The target is a bacterial YlxR domain-containing protein: MKAKKIPLRMCTGCMEMKPKKELVRVVKSPEGDVSIDLTGKKSGRGAYVCKSIECFEKAFKTKRLSRNLETNISEEIYEKLKDEVSNE

The starting antibody Fv, numbered sequentially along each chain: VH: QVQLVQSGAEVKKPGSSVKVSCKASGYDDDDDFIHWVRQAPGQGLEWMGIIDIFDGNAYYNQRFKGRVTITADESTSTAYMELSSLRSEDTAVYYCARLEGGPEDIYYWGQGTLVTVSS VL: DIVMTQTPLSLSVTPGQPASISCRSSQSLLSSDGFHLLHWYLQKPGQSPQLLIYKVSHLASGVPDRFSGSGSGTDFTLKISRVEAEDVGVYYCMQSLRGPITFGQGTKLEIK

Predicted structure:
């Protein structure tokens, strides 16, 4: 039986490759809602960001988060996401 | 066995676009990243970007200033790289590859696609 | 961007003799998972690159044990204990820690 790879993802903010456990998934649901996916099981298009406000700011300001989710992210939605990350 | 098979060579005029395909087969869904790397004649390797085939997240080398678009079709395990506003210095062999460190049974480079840009 | 600097850029070696290639990065390549994300590739004439060594010192499948890698932080070395004719080509180091992912300039190895 082959050894399994350690799953890595690139942070949308800082562009560092990190273990998935160090990242949070931001998801756009099929209905268009954008939220934090705490379980990894939410349906929709996802992107990964470090668990830090700095990386969320980079991902938002560079438009990488909007591009990877294929949706506009208003400042209002972004502030909601920031609050969700801070409460973890 | 993992394989990466690329589309054939192309000859393009300056100012046009090229789209190279890369079909991947025989691997685990959760860790399928495809990199794009190019090599101009007699030159070294230059990373263009990466995509996760299953969620479509792509990340780019800013040196291309938005001229590169990398996409994927999850249903066919195929990644695409499109380079626009072609210039003569874009003449190169374009590779898709898996570049991650880890268990070795999935590490491959595609055969390369020569793109020639000439007037 | 993390700059990768290889030395020498060209190497001419008598068969059976050792060879050593240095790669220096402008920043530490240590990942939070405890590995340095530094890898070595060989591009033989007319071929696609192939993985030789991943994460500094782990040999890829099918690579002869006369190849070895070492280093940490920002300084890394590829060694060939006895160069053979099949080893000719261009050797590249690569970092995968941070985008943009970057390669060294390459070291061309020839037999004299």
């Amino acid at each position: 039986m082959k050894a399994k790879k350690i799953p890595l993802r690139m942070c949308t903010g800082c562009m560092e490759m990190k273990p998935k456990k160090e990242l949070v998934r931001v998801v756009k649901s099929p209905e268009g809602d954008v939220s934090i996916d705490l379980t990894g099981k939410k349906s929709g298009r996802g992107a990964y960001v470090c668990k830090s406000i700095e990386c969320f700011e980079k991902a938002f300001k560079t438009k990488r988060l909007s591009r990877n989710l294929e949706t506009n992210i208003s400042e209002e939605i972004y502030e909601k996401l920031k609050d969700e990350v801070s409460n973890e | 066995q993992v394989q990466l098979v690329q589309s054939g060579a192309e000859v393009k005029k300056p100012g046009s676009s090229v789209k190279v395909s890369c079909k991947a087969s025989g691997y685990d869904d959760d860790d399928d990243f495809i990199h794009w790397v190019r090599q101009a004649p007699g030159q070294g390797l230059e990373w263009m970007g990466i995509i996760d085939i299953f969620d479509g997240n792509a990340y780019y080398n800013q040196r291309f200033k938005g001229r590169v678009t990398i996409t994927a079709d999850e249903s066919t395990s195929t990644a695409y790289m499109e380079l626009s506003s072609l210039r003569s210095e874009d003449t190169a062999v374009y590779y898709c590859a898996r570049l991650e460190g880890g268990p070795e049974d999935i590490y491959y480079w595609g055969q390369g696609t020569l793109v020639t840009v000439s007037s | 961007d993390i700059v990768m600097t290889q030395t020498p850029l060209s190497l001419s070696v008598t068969p059976g003799q050792p060879a050593s290639i240095s790669c220096r990065s402008s920043q530490s390549l240590l990942s939070s998972d405890g590995f340095h994300l530094l890898h070595w590739y060989l591009q033989k004439p007319g071929q696609s690159p192939q993985l030789l060594i991943y994460k500094v010192s782990h040999l890829a499948s099918g690579v002869p044990d006369r190849f070895s890698g070492s280093g940490s932080g920002t300084d890394f070395t590829l060694k060939i204990s006895r160069v053979e004719a099949e080893d000719v080509g261009v050797y590249y180091c690569m970092q995968s820690l941070r985008g943009p992912i970057t390669f060294g300039q390459g070291t061309k190895l020839e037999i004299k």

All structures here are predicted, and each binding outcome is computed from them rather than measured.

Problem: VH Asn57 hydrogen-bonds to the target's Gly46 backbone and rests against its Ala47 and Asn68. What does VH p.Asn57Thr do?

Solution: Predicted binding is reduced, and no reliable pose emerges. The shorter, branched threonine may be unable to reproduce the amide's backbone bond.

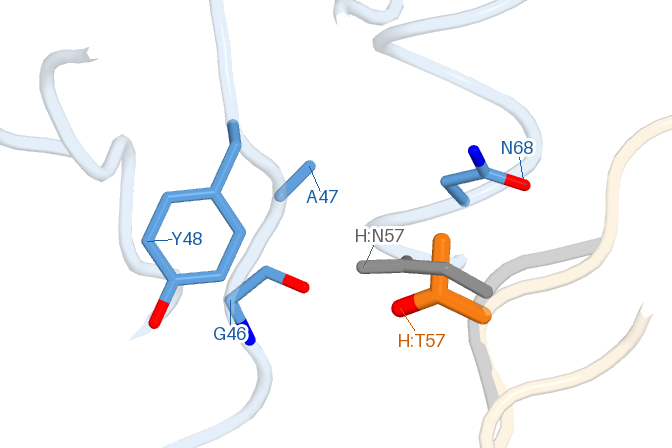
VH p.Asn57Thr overlaid on the earlier pose, with the old side chain gray, the new orange, and target Gly46, Ala47, Tyr48 and Asn68 blue. Only one of the repeated predictions is pictured each time, with dashes for its possible hydrogen bonds; the discussion ignores those that don't recur across predictions.

Problem: VH Pro103 has no steady contact with the target. How does VH p.Pro103Met fare?

Solution: Predicted binding is unchanged. Methionine only grazes target Ala3 and Lys4, probably too lightly to matter. The starting design remains the current lead.

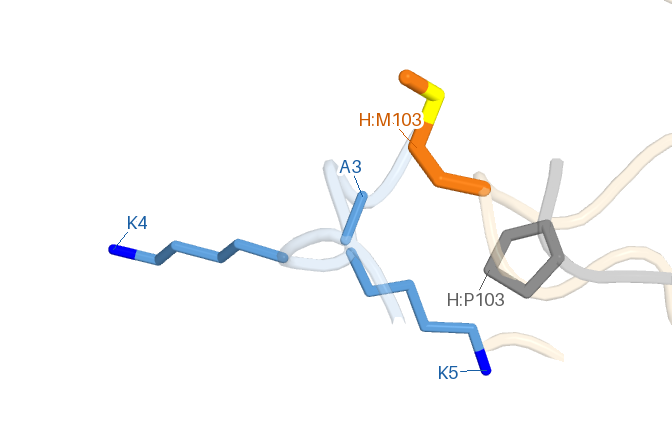
VH p.Pro103Met with target Ala3, Lys4 and Lys5.

Problem: VH Asp55 brushes target Arg45, Gly46 and Tyr48, while VL Leu97 bonds backbone to backbone with target Met17. What follows from VH p.Asp55Trp + VL p.Leu97Val?

Solution: The pair is expected to hurt, and the antibody cannot be placed with confidence. Tryptophan's bulk or valine's branching near the backbone could be responsible.

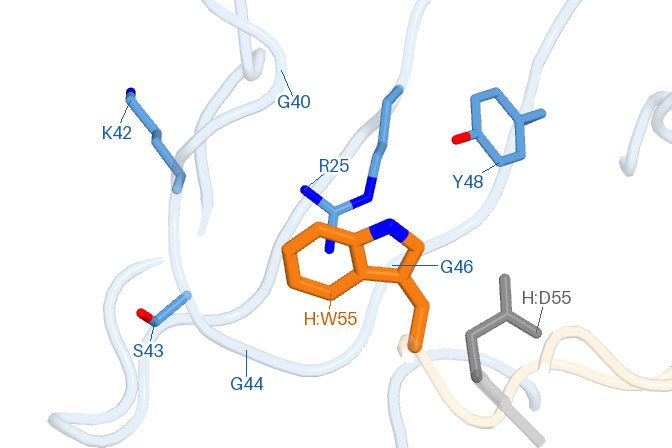
VH p.Asp55Trp with target Arg25, Gly46 and Tyr48.

Problem: Given those same light contacts of VH Asp55, what about VH p.Asp55Glu?

Solution: Predicted binding is improved, making this the current lead. Glutamate forms a salt bridge with target Arg25, and both hydrogen-bonds to and lies against the target's Gly46 backbone and Tyr48. Its extra methylene probably brings the charge within reach.

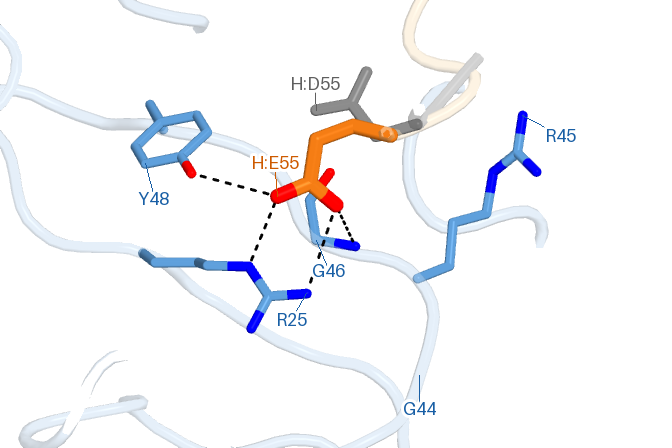
VH p.Asp55Glu with target Arg25, Gly46 and Tyr48.

Problem: VH Asn57 bonds to target Gly46, VH Tyr59 touches and hydrogen-bonds to target Met10 and Thr12, and VH Pro103 now meets target Ala3. What happens with VH p.Asn57Tyr + p.Tyr59Ala + p.Pro103Ser?

Solution: This design has reduced predicted binding. VH Tyr57 lies against target Arg9 and Tyr48 and bonds to the Met10 backbone, VH Ala59 merely skims target Asn68, and VH Ser103 bonds to target Ala3's backbone. VH Glu55 trades its salt bridge with target Arg25 for Arg9 and Lys20. Losing the original VH 57 and 59 contacts plausibly outweighs the gains, though no mutation is isolated.

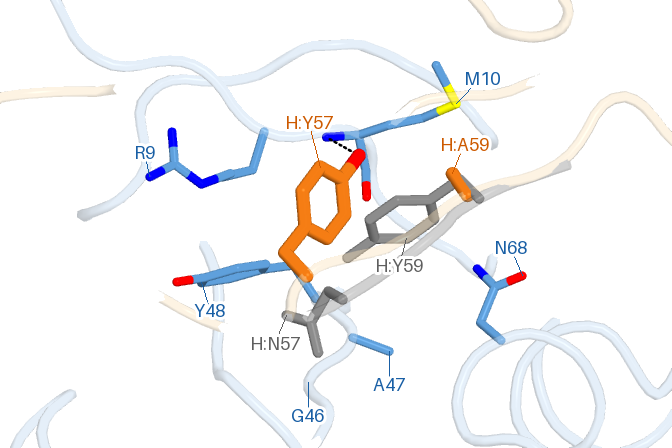
VH p.Asn57Tyr + p.Tyr59Ala, with the old binder overlaid on the new pose, near target Arg9, Met10, Tyr48 and Asn68.

Problem: VL Leu97 leans on target Glu16 and shares a backbone hydrogen bond with target Met17. What does VL p.Leu97Lys bring?

Solution: It leaves predicted binding unchanged and is not kept. The packing disappears but the backbone bond survives, suggesting that the side chain matters little in this setting.

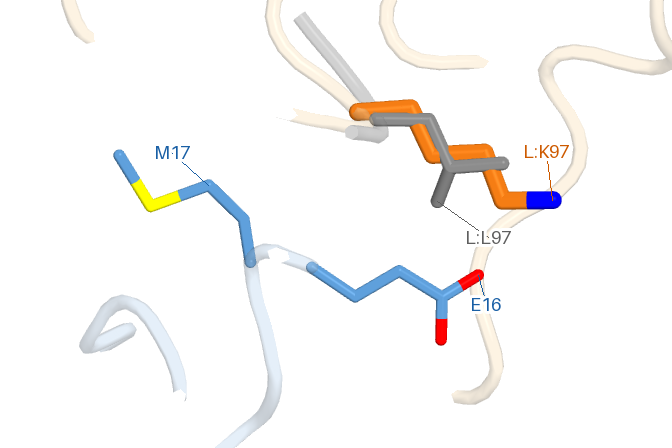
VL p.Leu97Lys with target Glu16 and Met17.

Problem: The VH Gly56 backbone bonds to target Arg45, and VH Asn57 engages target Gly46, Ala47 and Asn68. How does VH p.Gly56Glu + p.Asn57Asp compare?

Solution: Predicted binding is reduced, and the pose shifts. VH Glu56 hardly reaches target Arg45. VH Asp57 keeps the bond to target Gly46 and pairs with Arg25, while VH Glu55 turns its charge toward target Arg9 and Lys20. Adjacent acids may compete for the same site, or glycine's flexibility may be missed.

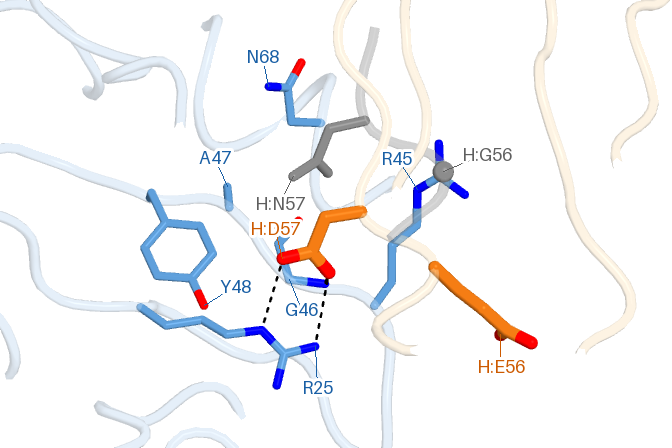
VH p.Gly56Glu + p.Asn57Asp with target Arg25, Arg45 and Gly46.

Problem: VL Asp33 makes glancing contact with target Ile6, Leu8 and Pro19. What is the effect of VL p.Asp33Tyr?

Solution: The mutation is expected to help and joins the current lead. Tyrosine settles against those residues, whose nonpolar surface probably suits a ring better than a charge. Elsewhere, VH Glu104 gains contact with target Lys2, and VH Glu55 loses its hydrogen bond to target Tyr48.

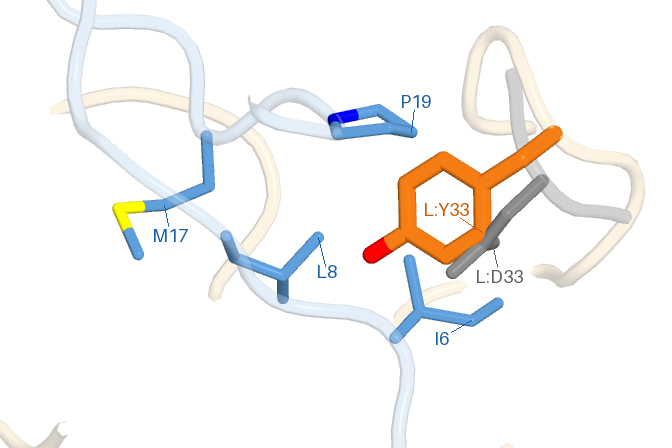
VL p.Asp33Tyr with target Ile6, Leu8 and Pro19.

Problem: VL Ser32 hydrogen-bonds to target Glu22. What comes of VL p.Ser32Glu?

Solution: Predicted binding is greatly reduced, with no dependable pose to inspect. The longer side chain may fit poorly where serine sits, perhaps with added repulsion from target Glu22.

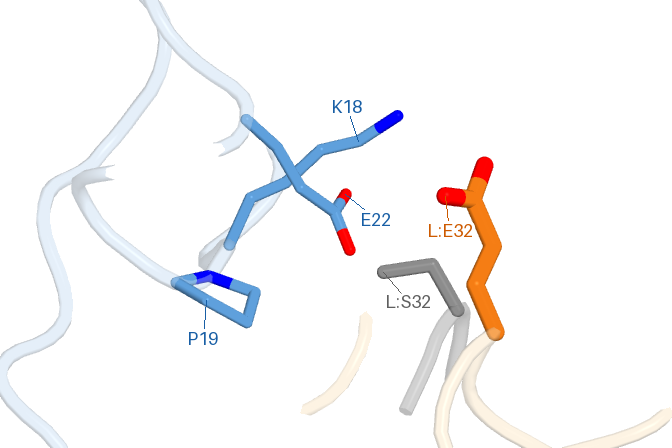
VL p.Ser32Glu with target Lys18, Pro19 and Glu22.

Problem: VH Phe54, VH Gly101 and VL Ile101 all lack stable target contacts. What should we expect from VH p.Phe54Ile + VH p.Gly101Asn + VL p.Ile101Tyr?

Solution: Predicted binding is improved, and all three carry forward. Only VL Tyr101 gains a contact, against target Met10, while VL Leu97 loses its hold on target Glu16 and Met17, and VH Glu104 leaves target Lys2. Aromatic rings pair well with methionine, a plausible explanation, but the VH mutations may also contribute.

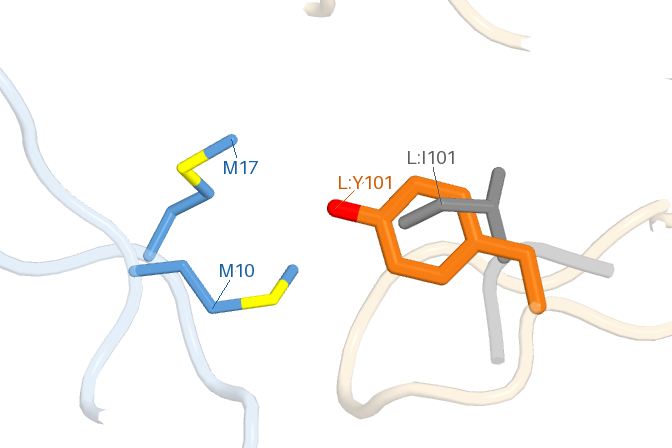
VL p.Ile101Tyr with target Met10 and Met17.

Problem: VH Leu99 has no consistent target contact, and VL Leu97 now only brushes target Met15 and Glu16. What does VH p.Leu99Gln + VL p.Leu97Lys do?

Solution: Together they are expected to help, and this design becomes the current lead. VL Lys97 forms a salt bridge with target Glu16, and VH Gln99 grazes target Met17. VH Asn101 now rests on target Pro7 and Leu8, bonding to the latter's backbone. Since lysine alone is neutral in the earlier design, the gain may depend on glutamine or on the altered surroundings.

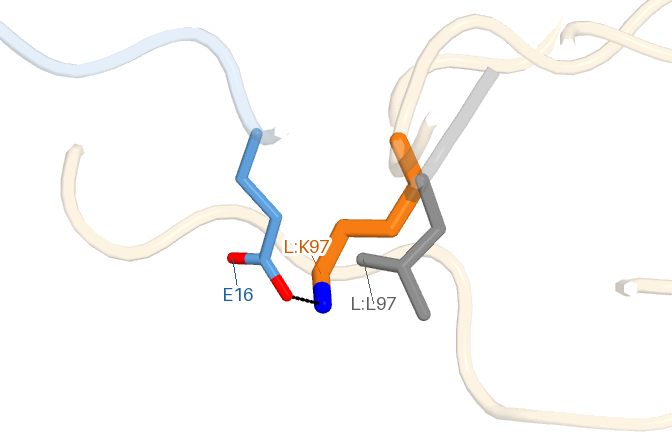
VL p.Leu97Lys with target Glu16.

Problem: VL Leu29 has no regular target partner, VL Ser32 bonds to target Glu22, and VL Tyr33 covers target Leu8 and Pro19. How does VL p.Leu29Val + p.Ser32Asp + p.Tyr33Asn fare?

Solution: Predicted binding is unchanged, so the current lead stays. VL Val29 and Asn33 make no lasting contact, and VL Asp32 pairs with target Lys18 while sitting near the like-charged Glu22. VH Glu55 switches from target Arg25 to Arg9, and VH Tyr59 loses its bond to target Thr12. The contacts do not clearly explain why losing the ring is tolerated.

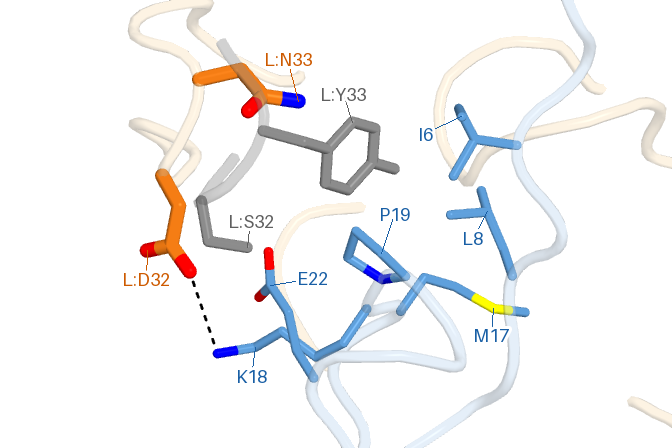
VL p.Ser32Asp + p.Tyr33Asn with target Leu8, Lys18, Pro19 and Glu22.

Problem: VH Ile50 sits against target Met10. What happens with VH p.Ile50Leu?

Solution: The mutation is expected to be neutral and is dropped. Leucine lightly touches target Met10 and Met17, VH Asn57 leaves target Ala47, and VH Tyr59 loses its bond to target Thr12. A similar hydrophobic residue seems acceptable despite the looser contacts.

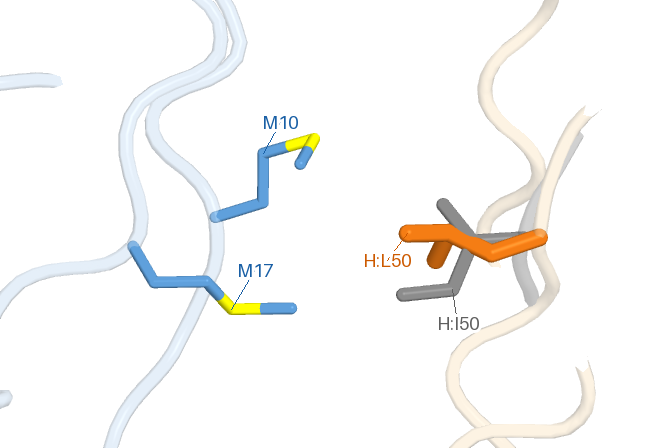
VH p.Ile50Leu with target Met10 and Met17.

Problem: VL Leu30 makes no steady target contact, while VL Ser32 bonds to target Glu22. What about VL p.Leu30Val + p.Ser32Glu?

Solution: Predicted binding is reduced. VL Val30 finds no partner, and VL Glu32 forms a salt bridge with target Lys18 but lies close to Glu22. VL Tyr33 gains a hydrogen bond to target Glu22, while VH Asp29 loses its salt bridge with target Lys5. Glutamate is the likelier culprit, given its effect alone.

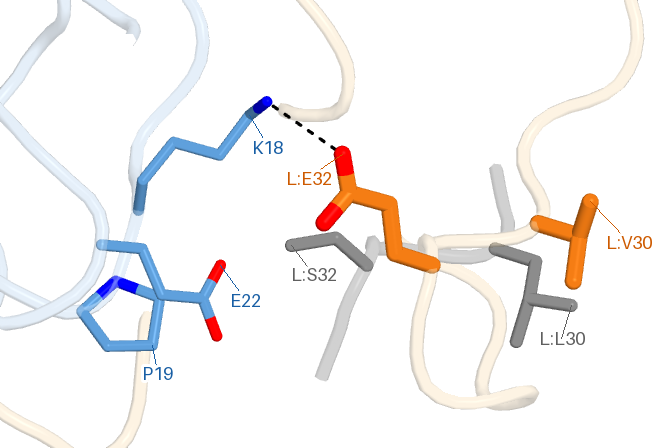
VL p.Leu30Val + p.Ser32Glu with target Lys18, Pro19 and Glu22.

Problem: VH Gly102 skims target Lys5, Ile6 and Leu8, VL Ser32 bonds to target Glu22, and VL Lys97 pairs with target Glu16. What follows from VH p.Gly102Ala + VL p.Ser32Lys + VL p.Lys97Leu?

Solution: The combination is expected to hurt. VH Ala102 has no stable contact, and VL Leu97 gives up the salt bridge. VL Lys32 pairs with target Glu22, which VL Tyr33 also engages, but approaches the like-charged target Lys18. The lost bridge or a long, charged residue between opposite charges could explain the result.

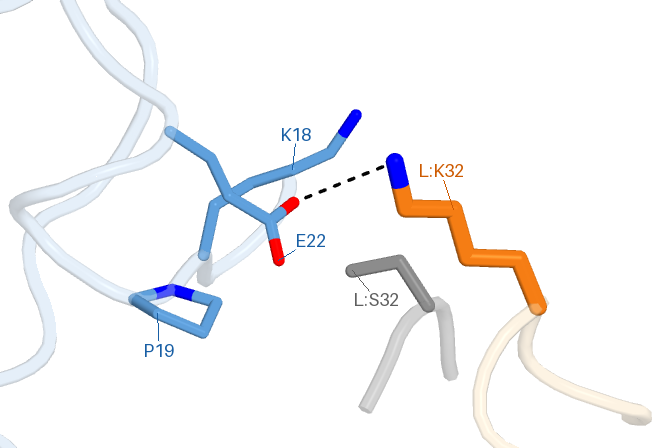
VL p.Ser32Lys with target Lys18, Pro19 and Glu22.

The best design overall carries VH p.Phe54Ile + p.Asp55Glu + p.Leu99Gln + p.Gly101Asn and VL p.Asp33Tyr + p.Leu97Lys + p.Ile101Tyr. Its predicted binding is greatly improved over the start, and its interface is confidently modelled.

Its sequence: VH: QVQLVQSGAEVKKPGSSVKVSCKASGYDDDDDFIHWVRQAPGQGLEWMGIIDIIEGNAYYNQRFKGRVTITADESTSTAYMELSSLRSEDTAVYYCARQENGPEDIYYWGQGTLVTVSS VL: DIVMTQTPLSLSVTPGQPASISCRSSQSLLSSYGFHLLHWYLQKPGQSPQLLIYKVSHLASGVPDRFSGSGSGTDFTLKISRVEAEDVGVYYCMQSKRGPYTFGQGTKLEIK

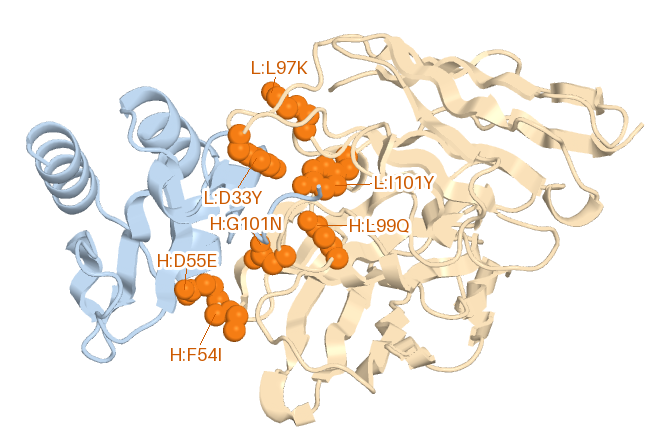
The final complex, with the target pale blue, the antibody pale orange and mutated side chains as orange spheres.

What, then, does this target want? The predictions favor complementary charges: VH Asp29 facing target Lys5, VH Asp31 and Asp52 facing target Arg9, and VL Lys97 and Arg98 facing target Glu16. The best-supported choices are glutamate at VH 55, reaching target Arg25, and tyrosine at VL 33, covering target Leu8 and Pro19, although one combination loses that ring without penalty. VL Tyr101 on target Met10 and VH Asn101 at target Leu8's backbone have support only in combinations.

The predictions also favor keeping VH Gly56, Asn57 and Tyr59 for their hydrogen bonds to target Arg45, Gly46 and Met10, and a short polar residue at VL 32. They argue against crowding acids beside VH Glu55, or placing a long, charged side chain at VL 32, where attracting either target Lys18 or Glu22 risks repelling the other.